# Substitutions in a nanobody against a bacterial clan AA aspartic protease

The target, a bacterial clan AA aspartic protease: MIQGVVSPDGVPTIQVQVANQEWAATIDTGFNGDLELPEALRTSLNIRDTFGLVKFALAGGQTIEEYVYIVDFPFDGRLVEAAVTFVSDNQILIGTRLLQDYWLQINFVTRTVALERVAAVS

The starting nanobody: EVQLVESGGGLVQPGGSLTLSCAASGFTISNRIMAWYRQAPGKKRELVAGIIRSGLTRYMDSVKGRFTISRDNAKNSVYLQMNSLRAEDTAVYYCATRPRSEDGLSLDDPSGRLWGQGTLVTVSS

Residues are numbered sequentially along each chain, without an antibody numbering scheme. The site lies mainly on the target's β-strands, where nonpolar Phe51, Val54, Phe56, Val68 and Ile70 are accompanied by charged Arg48, Asp49 and Glu81. Target Asp34, in a loop, and Arg97, in a helix, also take part.

All three binding loops of the nanobody meet this surface. CDR1 and CDR2 cover the nonpolar patch, CDR2 also reaches target Asp34 and Arg97, and CDR3 hydrogen-bonds along target residues 48 to 50. Every structure and effect on binding described here comes from computation rather than experiment.

## 1. Leu105Val

Leu105, in the nanobody's CDR3, only grazes target Asp49 and Thr50. With valine in its place, the mutant ranks lower than the starting design, which is retained. No reliable binding pose emerges. A β-branched side chain may suit the loop's backbone less well, but the sparse contacts do not explain the loss.

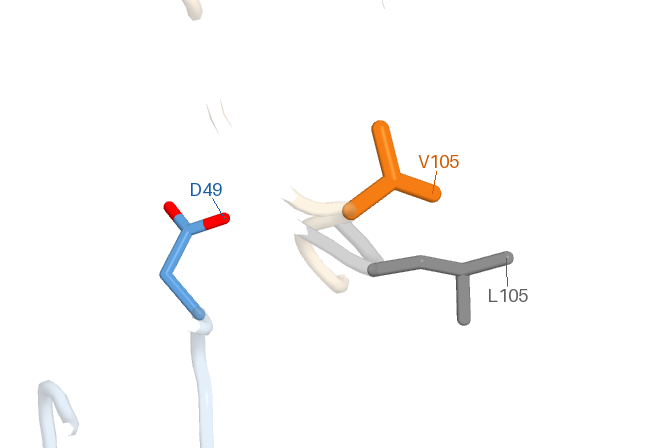
Leu105Val beside target Asp49, with the old side chain in gray, the new one in orange and the target in blue. Dashes in these pictures mark polar contacts in a single prediction; the description keeps to bonds found in a majority of the models.

## 2. Arg58Lys

Arg58 in CDR2 hydrogen-bonds to the backbone of target Phe51 and lies against Phe51 and Gly52. Lysine here is predicted to stabilize the complex greatly, and the mutant becomes the best design so far.

Lys58 bonds to the target backbone at both Phe51 and Leu53 and rests against Phe51 and Val54. Its compact amino group may fit among the backbone carbonyls better than arginine's broad, flat tip. Elsewhere, nanobody Ile52 gains contact with target Ile70 and Glu81, while nanobody Arg53 loses its salt bridge to target Asp34.

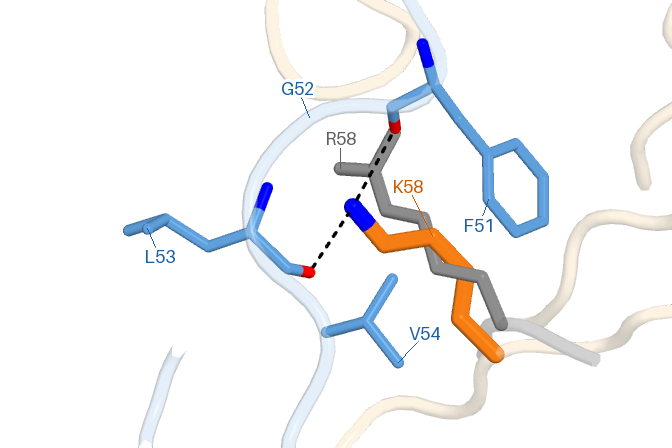
Arg58Lys with target Phe51, Gly52, Leu53 and Val54.

## 3. Arg53Tyr

Arg53 in CDR2 touches target Glu81 and bonds to it through its own backbone, but also sits near the like charge of target Arg48. The tyrosine mutant scores far below the best design so far and is dropped. It cannot be placed with confidence. Any relief of repulsion is apparently outweighed, perhaps because the ring fits poorly among its present neighbors.

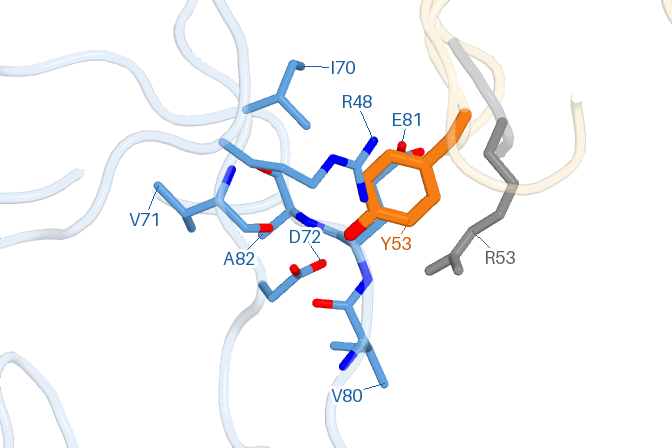
Arg53Tyr laid onto the earlier design's pose, near target Arg48, Val80, Glu81 and Ala82.

## 4. Gly55Tyr, Leu56Met and Ser106Thr

In CDR2, Gly55 brushes target Arg97, and Leu56 leans on target Phe51 and Arg97. Ser106 in CDR3 hydrogen-bonds to target Tyr67. The predicted effect of replacing all three is strongly negative, so none is carried forward.

The nanobody shifts. Its Tyr55 bonds to target Asp34 and meets Arg97, and its Met56 touches target Phe51, Val54, Val68 and Ala83. However, Thr106 finds no lasting partner, and nanobody Ile33 trades target Asp49 and Phe51 for Ile70 and Glu81. The new contacts may cost more useful ones, though no single substitution can be blamed.

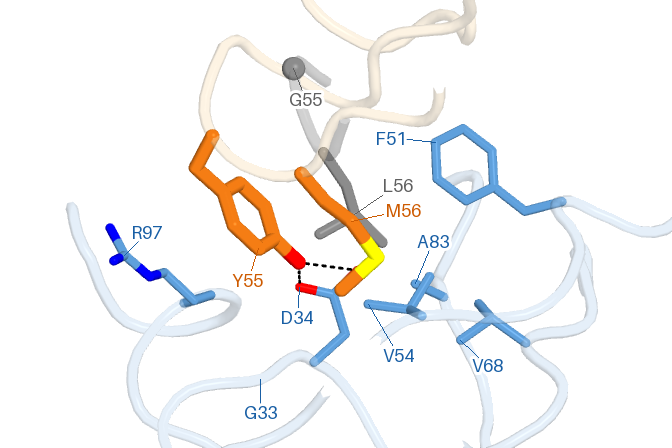
Leu56Met and Gly55Tyr among target Asp34, Phe51, Val54, Val68, Ala83 and Arg97.

## 5. Leu107Lys

Leu107 in CDR3 pairs its backbone with that of target Thr50 and presses against target Phe51. Lysine ranks far worse, and leucine stays. The mutant has no dependable pose, but a likely cause is that a charged amino group is costly to bury where leucine offers the ring a nonpolar surface.

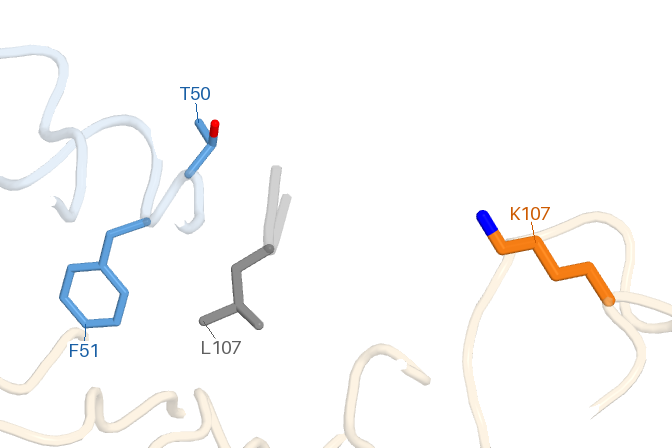
Leu107Lys superimposed on the earlier design's pose, with target Thr50 and Phe51.

## 6. Ile52Tyr

Ile52 in CDR2 contacts target Phe51, Ile70 and Glu81. Tyrosine is predicted to destabilize the complex severely and is not kept. How this mutant would sit is uncertain. Its large, rigid ring probably needs more room than these neighbors allow.

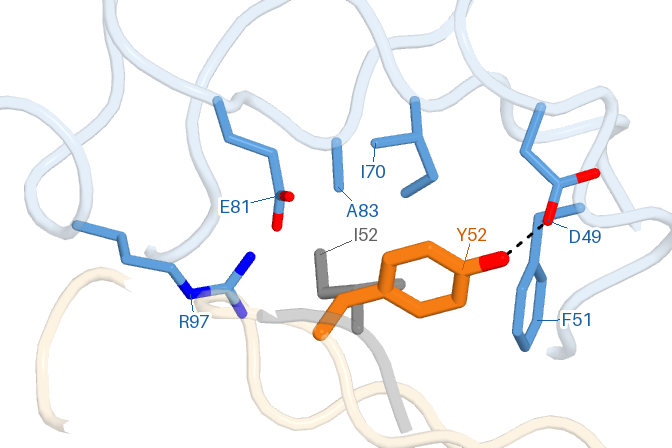
Ile52Tyr with target residues including Phe51, Ile70 and Glu81.

## 7. Ile33Asn

Asparagine replaces Ile33 of CDR1, which rests on target Asp49 and Phe51. This mutant ranks much lower, leaving the best design so far unchanged, and yields no trustworthy pose. The two side chains are similar in size, which suggests that isoleucine's nonpolar character matters here.

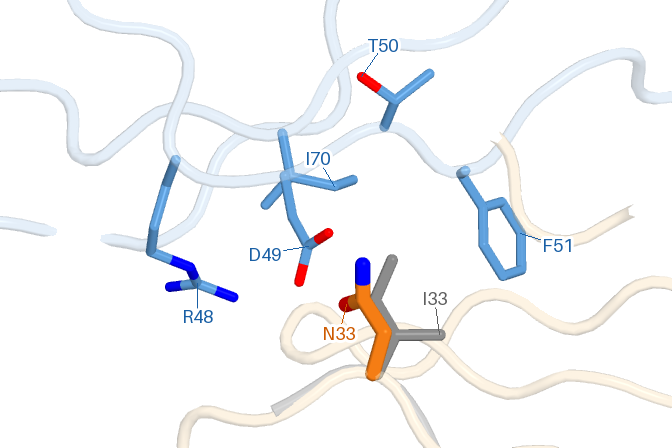
Ile33Asn overlaid on the earlier design's pose, near target Asp49, Phe51 and Ile70.

## 8. Arg53Tyr, Lys58Arg and Leu105Gly

Nanobody Arg53 contacts target Glu81, Lys58 bonds to the backbone of target Phe51 and Leu53, and Leu105 just reaches target Thr50. The triple mutant scores below the best design so far and is set aside.

In an altered pose, Tyr53 touches target Glu81 and bonds to its backbone, while Gly105 pairs with the backbone of target Thr50. Arg58 resumes its original contacts, without the bond to target Leu53. Undoing the favorable lysine plausibly contributes, but the three effects are not separated.

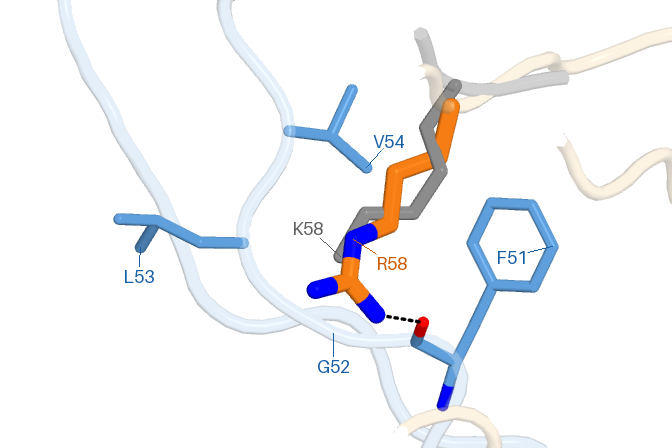
Lys58Arg beside target Phe51, Gly52, Leu53 and Val54.

## 9. Ile51Phe

The nanobody's Ile51, in CDR2, makes only glancing contact with the target's Phe51. Enlarging it to phenylalanine has a strongly negative predicted effect, so isoleucine remains. No convincing pose is found. This position usually faces into the nanobody's own fold, where a ring might distort the base of the loop.

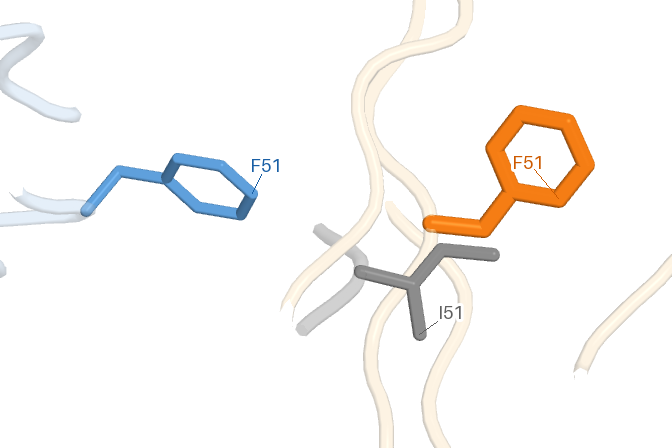
Nanobody Ile51Phe near the target's Phe51.

## 10. Gly50Ser

Gly50 of CDR2 is likewise at the edge of contact with target Phe51. The serine mutant ranks far worse and is discarded. Its placement is unresolved, but even a small side chain may crowd the space that glycine leaves beside the target's ring.

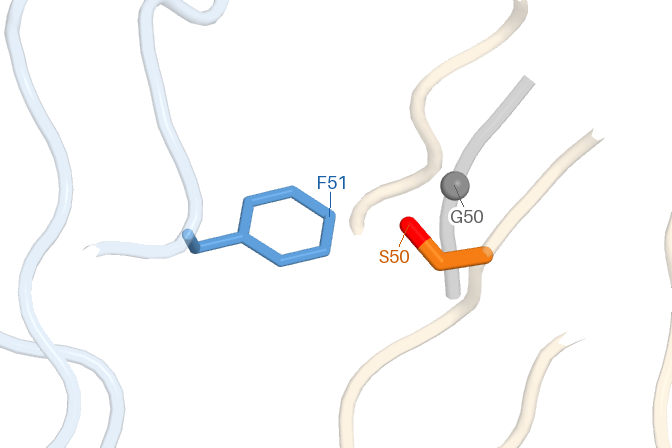
Gly50Ser next to target Phe51.

## 11. Ile52Thr

Nanobody Ile52, still against target Phe51, Ile70 and Glu81, now becomes threonine. The mutant ranks higher and is the best design so far, carrying both Thr52 and Lys58.

Thr52 touches only target Phe51, and the nanobody settles differently. Its Asn31 now meets target Val80 and bonds to the backbone of Leu79 and Glu81, while its Arg53 and Ser54 give up backbone bonds to target Glu81. Threonine keeps isoleucine's branching with less bulk, which may let CDR1 approach. Limited room would also account for the tyrosine result.

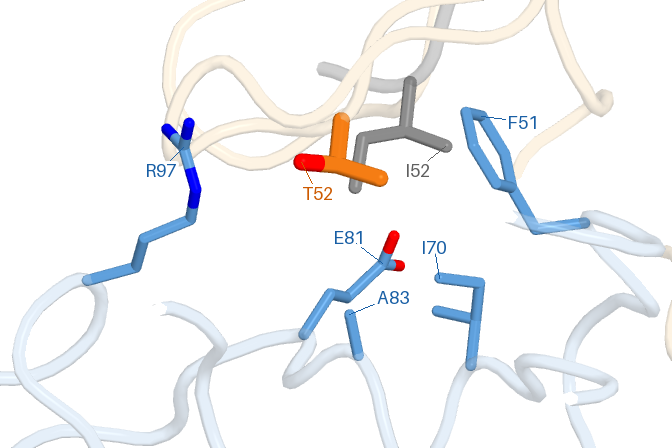
Ile52Thr with target Phe51, Ile70, Glu81, Ala83 and Arg97.

## 12. Gly104Gln

Gly104 in CDR3 forms backbone-to-backbone hydrogen bonds with target Ile47 and Arg48. Glutamine scores about level with it and is not adopted.

Gln104 lies against target Ile47 and bonds to its backbone. Nanobody Ile33, Arg98 and Leu107 gain hydrogen bonds, but Arg98 loses its salt bridge to target Glu81, and nanobody Asp103 its bond to target Asn46. The gains and losses appear to cancel.

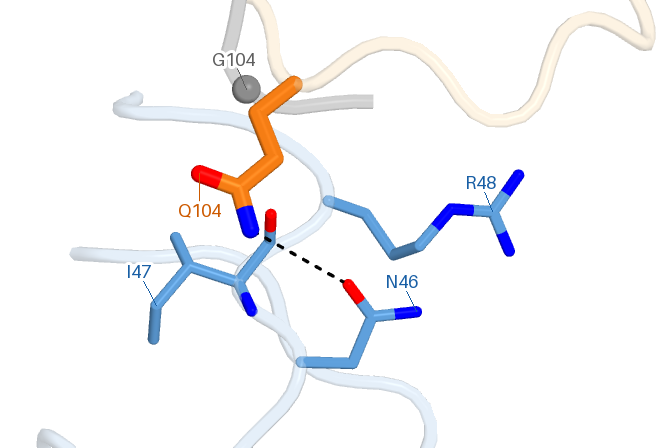
Gly104Gln alongside target Asn46, Ile47 and Arg48.

## 13. Thr52Tyr, Asp103Tyr and Ser106Tyr

Nanobody Thr52 touches target Phe51. In CDR3, Asp103 bonds to target Asn46 and forms a salt bridge with Arg48, and the Ser106 backbone bonds to target Asp49. Together, the three tyrosines are predicted to destabilize the complex greatly and are rejected.

No pose can be assigned reliably. Tyrosine at position 52 is already unfavorable in mutant 6, so crowding there is plausible, although the lost charge and added bulk in CDR3 may also matter.

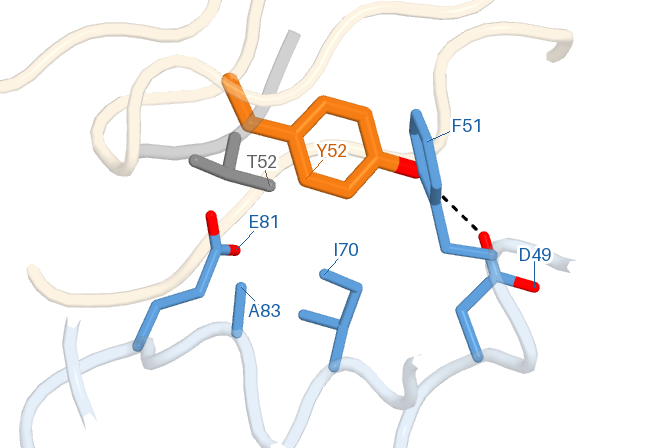
Thr52Tyr among target Asp49, Phe51, Ile70, Glu81 and Ala83.

## 14. Asn31Thr, Arg53Tyr and Gly104Gln

Asn31 in CDR1 bonds to the backbone of target Leu79 and Glu81 and, like Arg53 in CDR2, touches target Val80 and Glu81. Gly104 in CDR3 pairs with the backbone of target Ile47 and Arg48. This mutant scores above the best design so far, and all three substitutions are kept.

Thr31 rests on target Val80 and pairs backbones with Glu81. Tyr53 spreads across target Val80, Glu81, Ala82 and Leu98, and Gln104 contacts target Ile47. The ring thus reaches nonpolar surface that arginine did not. The contrast with mutants 3 and 8 may reflect the pose that comes with Thr52, or the accompanying substitutions. The gain cannot be credited to tyrosine alone.

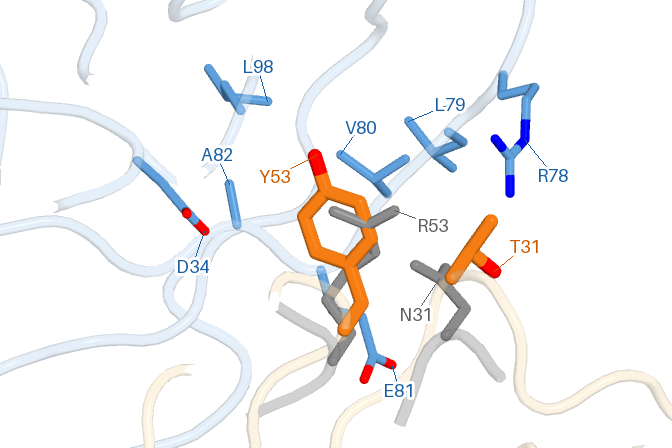
Arg53Tyr and Asn31Thr with target residues including Leu79, Val80, Glu81, Ala82 and Leu98.

## 15. Arg32Asn

Arg32 in CDR1 now lies against target Glu81. With asparagine, the design ranks far lower, so arginine is retained. Asn32 still touches that glutamate, though nanobody Tyr53 loses contact with target Ala82. Removing a positive charge near an acid may contribute, but the contacts do not explain so large a drop.

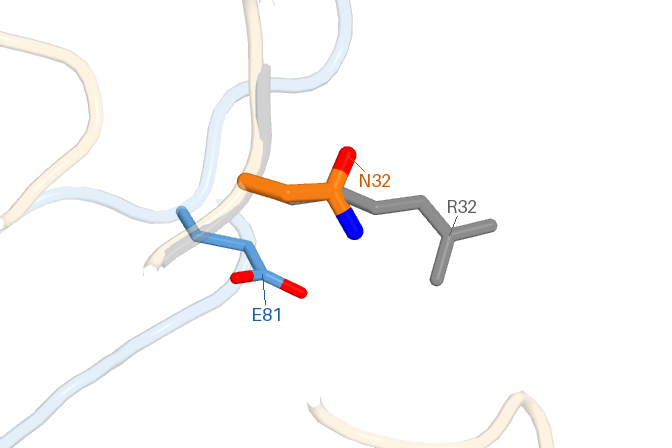
Arg32Asn beside target Glu81.

## 16. Ser106Phe

Ser106 in CDR3 bonds through its backbone to target Asp49. The predicted effect of phenylalanine is strongly negative, and serine stays.

Phe106 makes no persistent contact with the target. Nanobody Ile33 parts from target Asp49, and nanobody Arg98 loses its bond to the backbone of target Arg48 while gaining a salt bridge to Asp72. A larger side chain may disturb the loop, consistent with the threonine and tyrosine tried here in combinations.

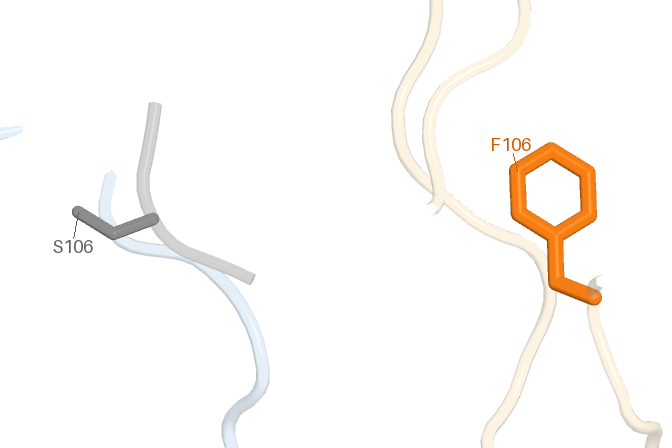
Ser106Phe, with the old nanobody laid onto the new pose and no target residue near enough to draw.

## What this target wants from a binder

The best design overall is mutant 14, which carries Asn31Thr, Ile52Thr, Arg53Tyr, Arg58Lys and Gly104Gln. It ranks far higher than the starting nanobody, and its interface is predicted with confidence.

Its sequence: EVQLVESGGGLVQPGGSLTLSCAASGFTISTRIMAWYRQAPGKKRELVAGITYSGLTKYMDSVKGRFTISRDNAKNSVYLQMNSLRAEDTAVYYCATRPRSEDQLSLDDPSGRLWGQGTLVTVSS

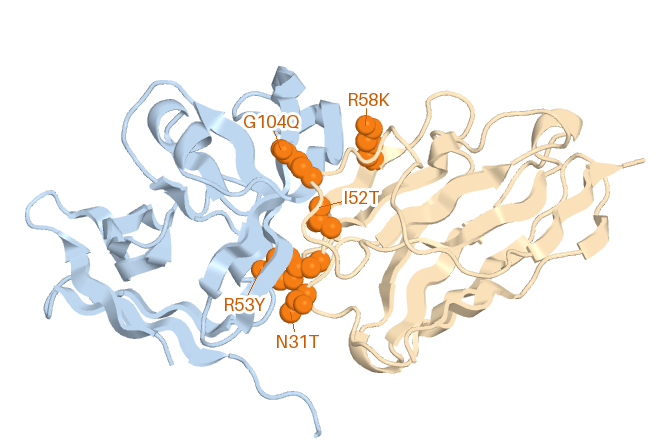
The final complex, with the target in pale blue, the nanobody in pale orange and the side chains that differ from the start as orange spheres.

The predictions favor a close fit around target Phe51, supplied by a small threonine at nanobody position 52, a nonpolar leucine at 107 and a lysine at 58 that reaches the target backbone. Nonpolar Ile33 and Leu56 of the nanobody cover the adjoining surface. Around target Val80 and Glu81, the predictions favor nanobody Arg32, along with Thr31 and Tyr53 when these arrive with Gln104 in a design that has Thr52.

Polar contacts complete the modelled interface. The backbone of nanobody residues 105 to 107 bonds along target residues 48 to 50, with a small serine preferred at 106. Nanobody Arg98 and Arg113 offer positive charge to target Asp49, and nanobody Ser54 bonds to target Asp34, Arg97 and Gln100, although these three positions are untested by substitution.

The predictions disfavor added bulk at nanobody positions 50, 51, 52 and 106, polar or charged replacements at 33 and 107, asparagine at 32 and valine at 105. Several of these positions scarcely meet the target, so sparse contact is no guarantee that a residue can be changed freely.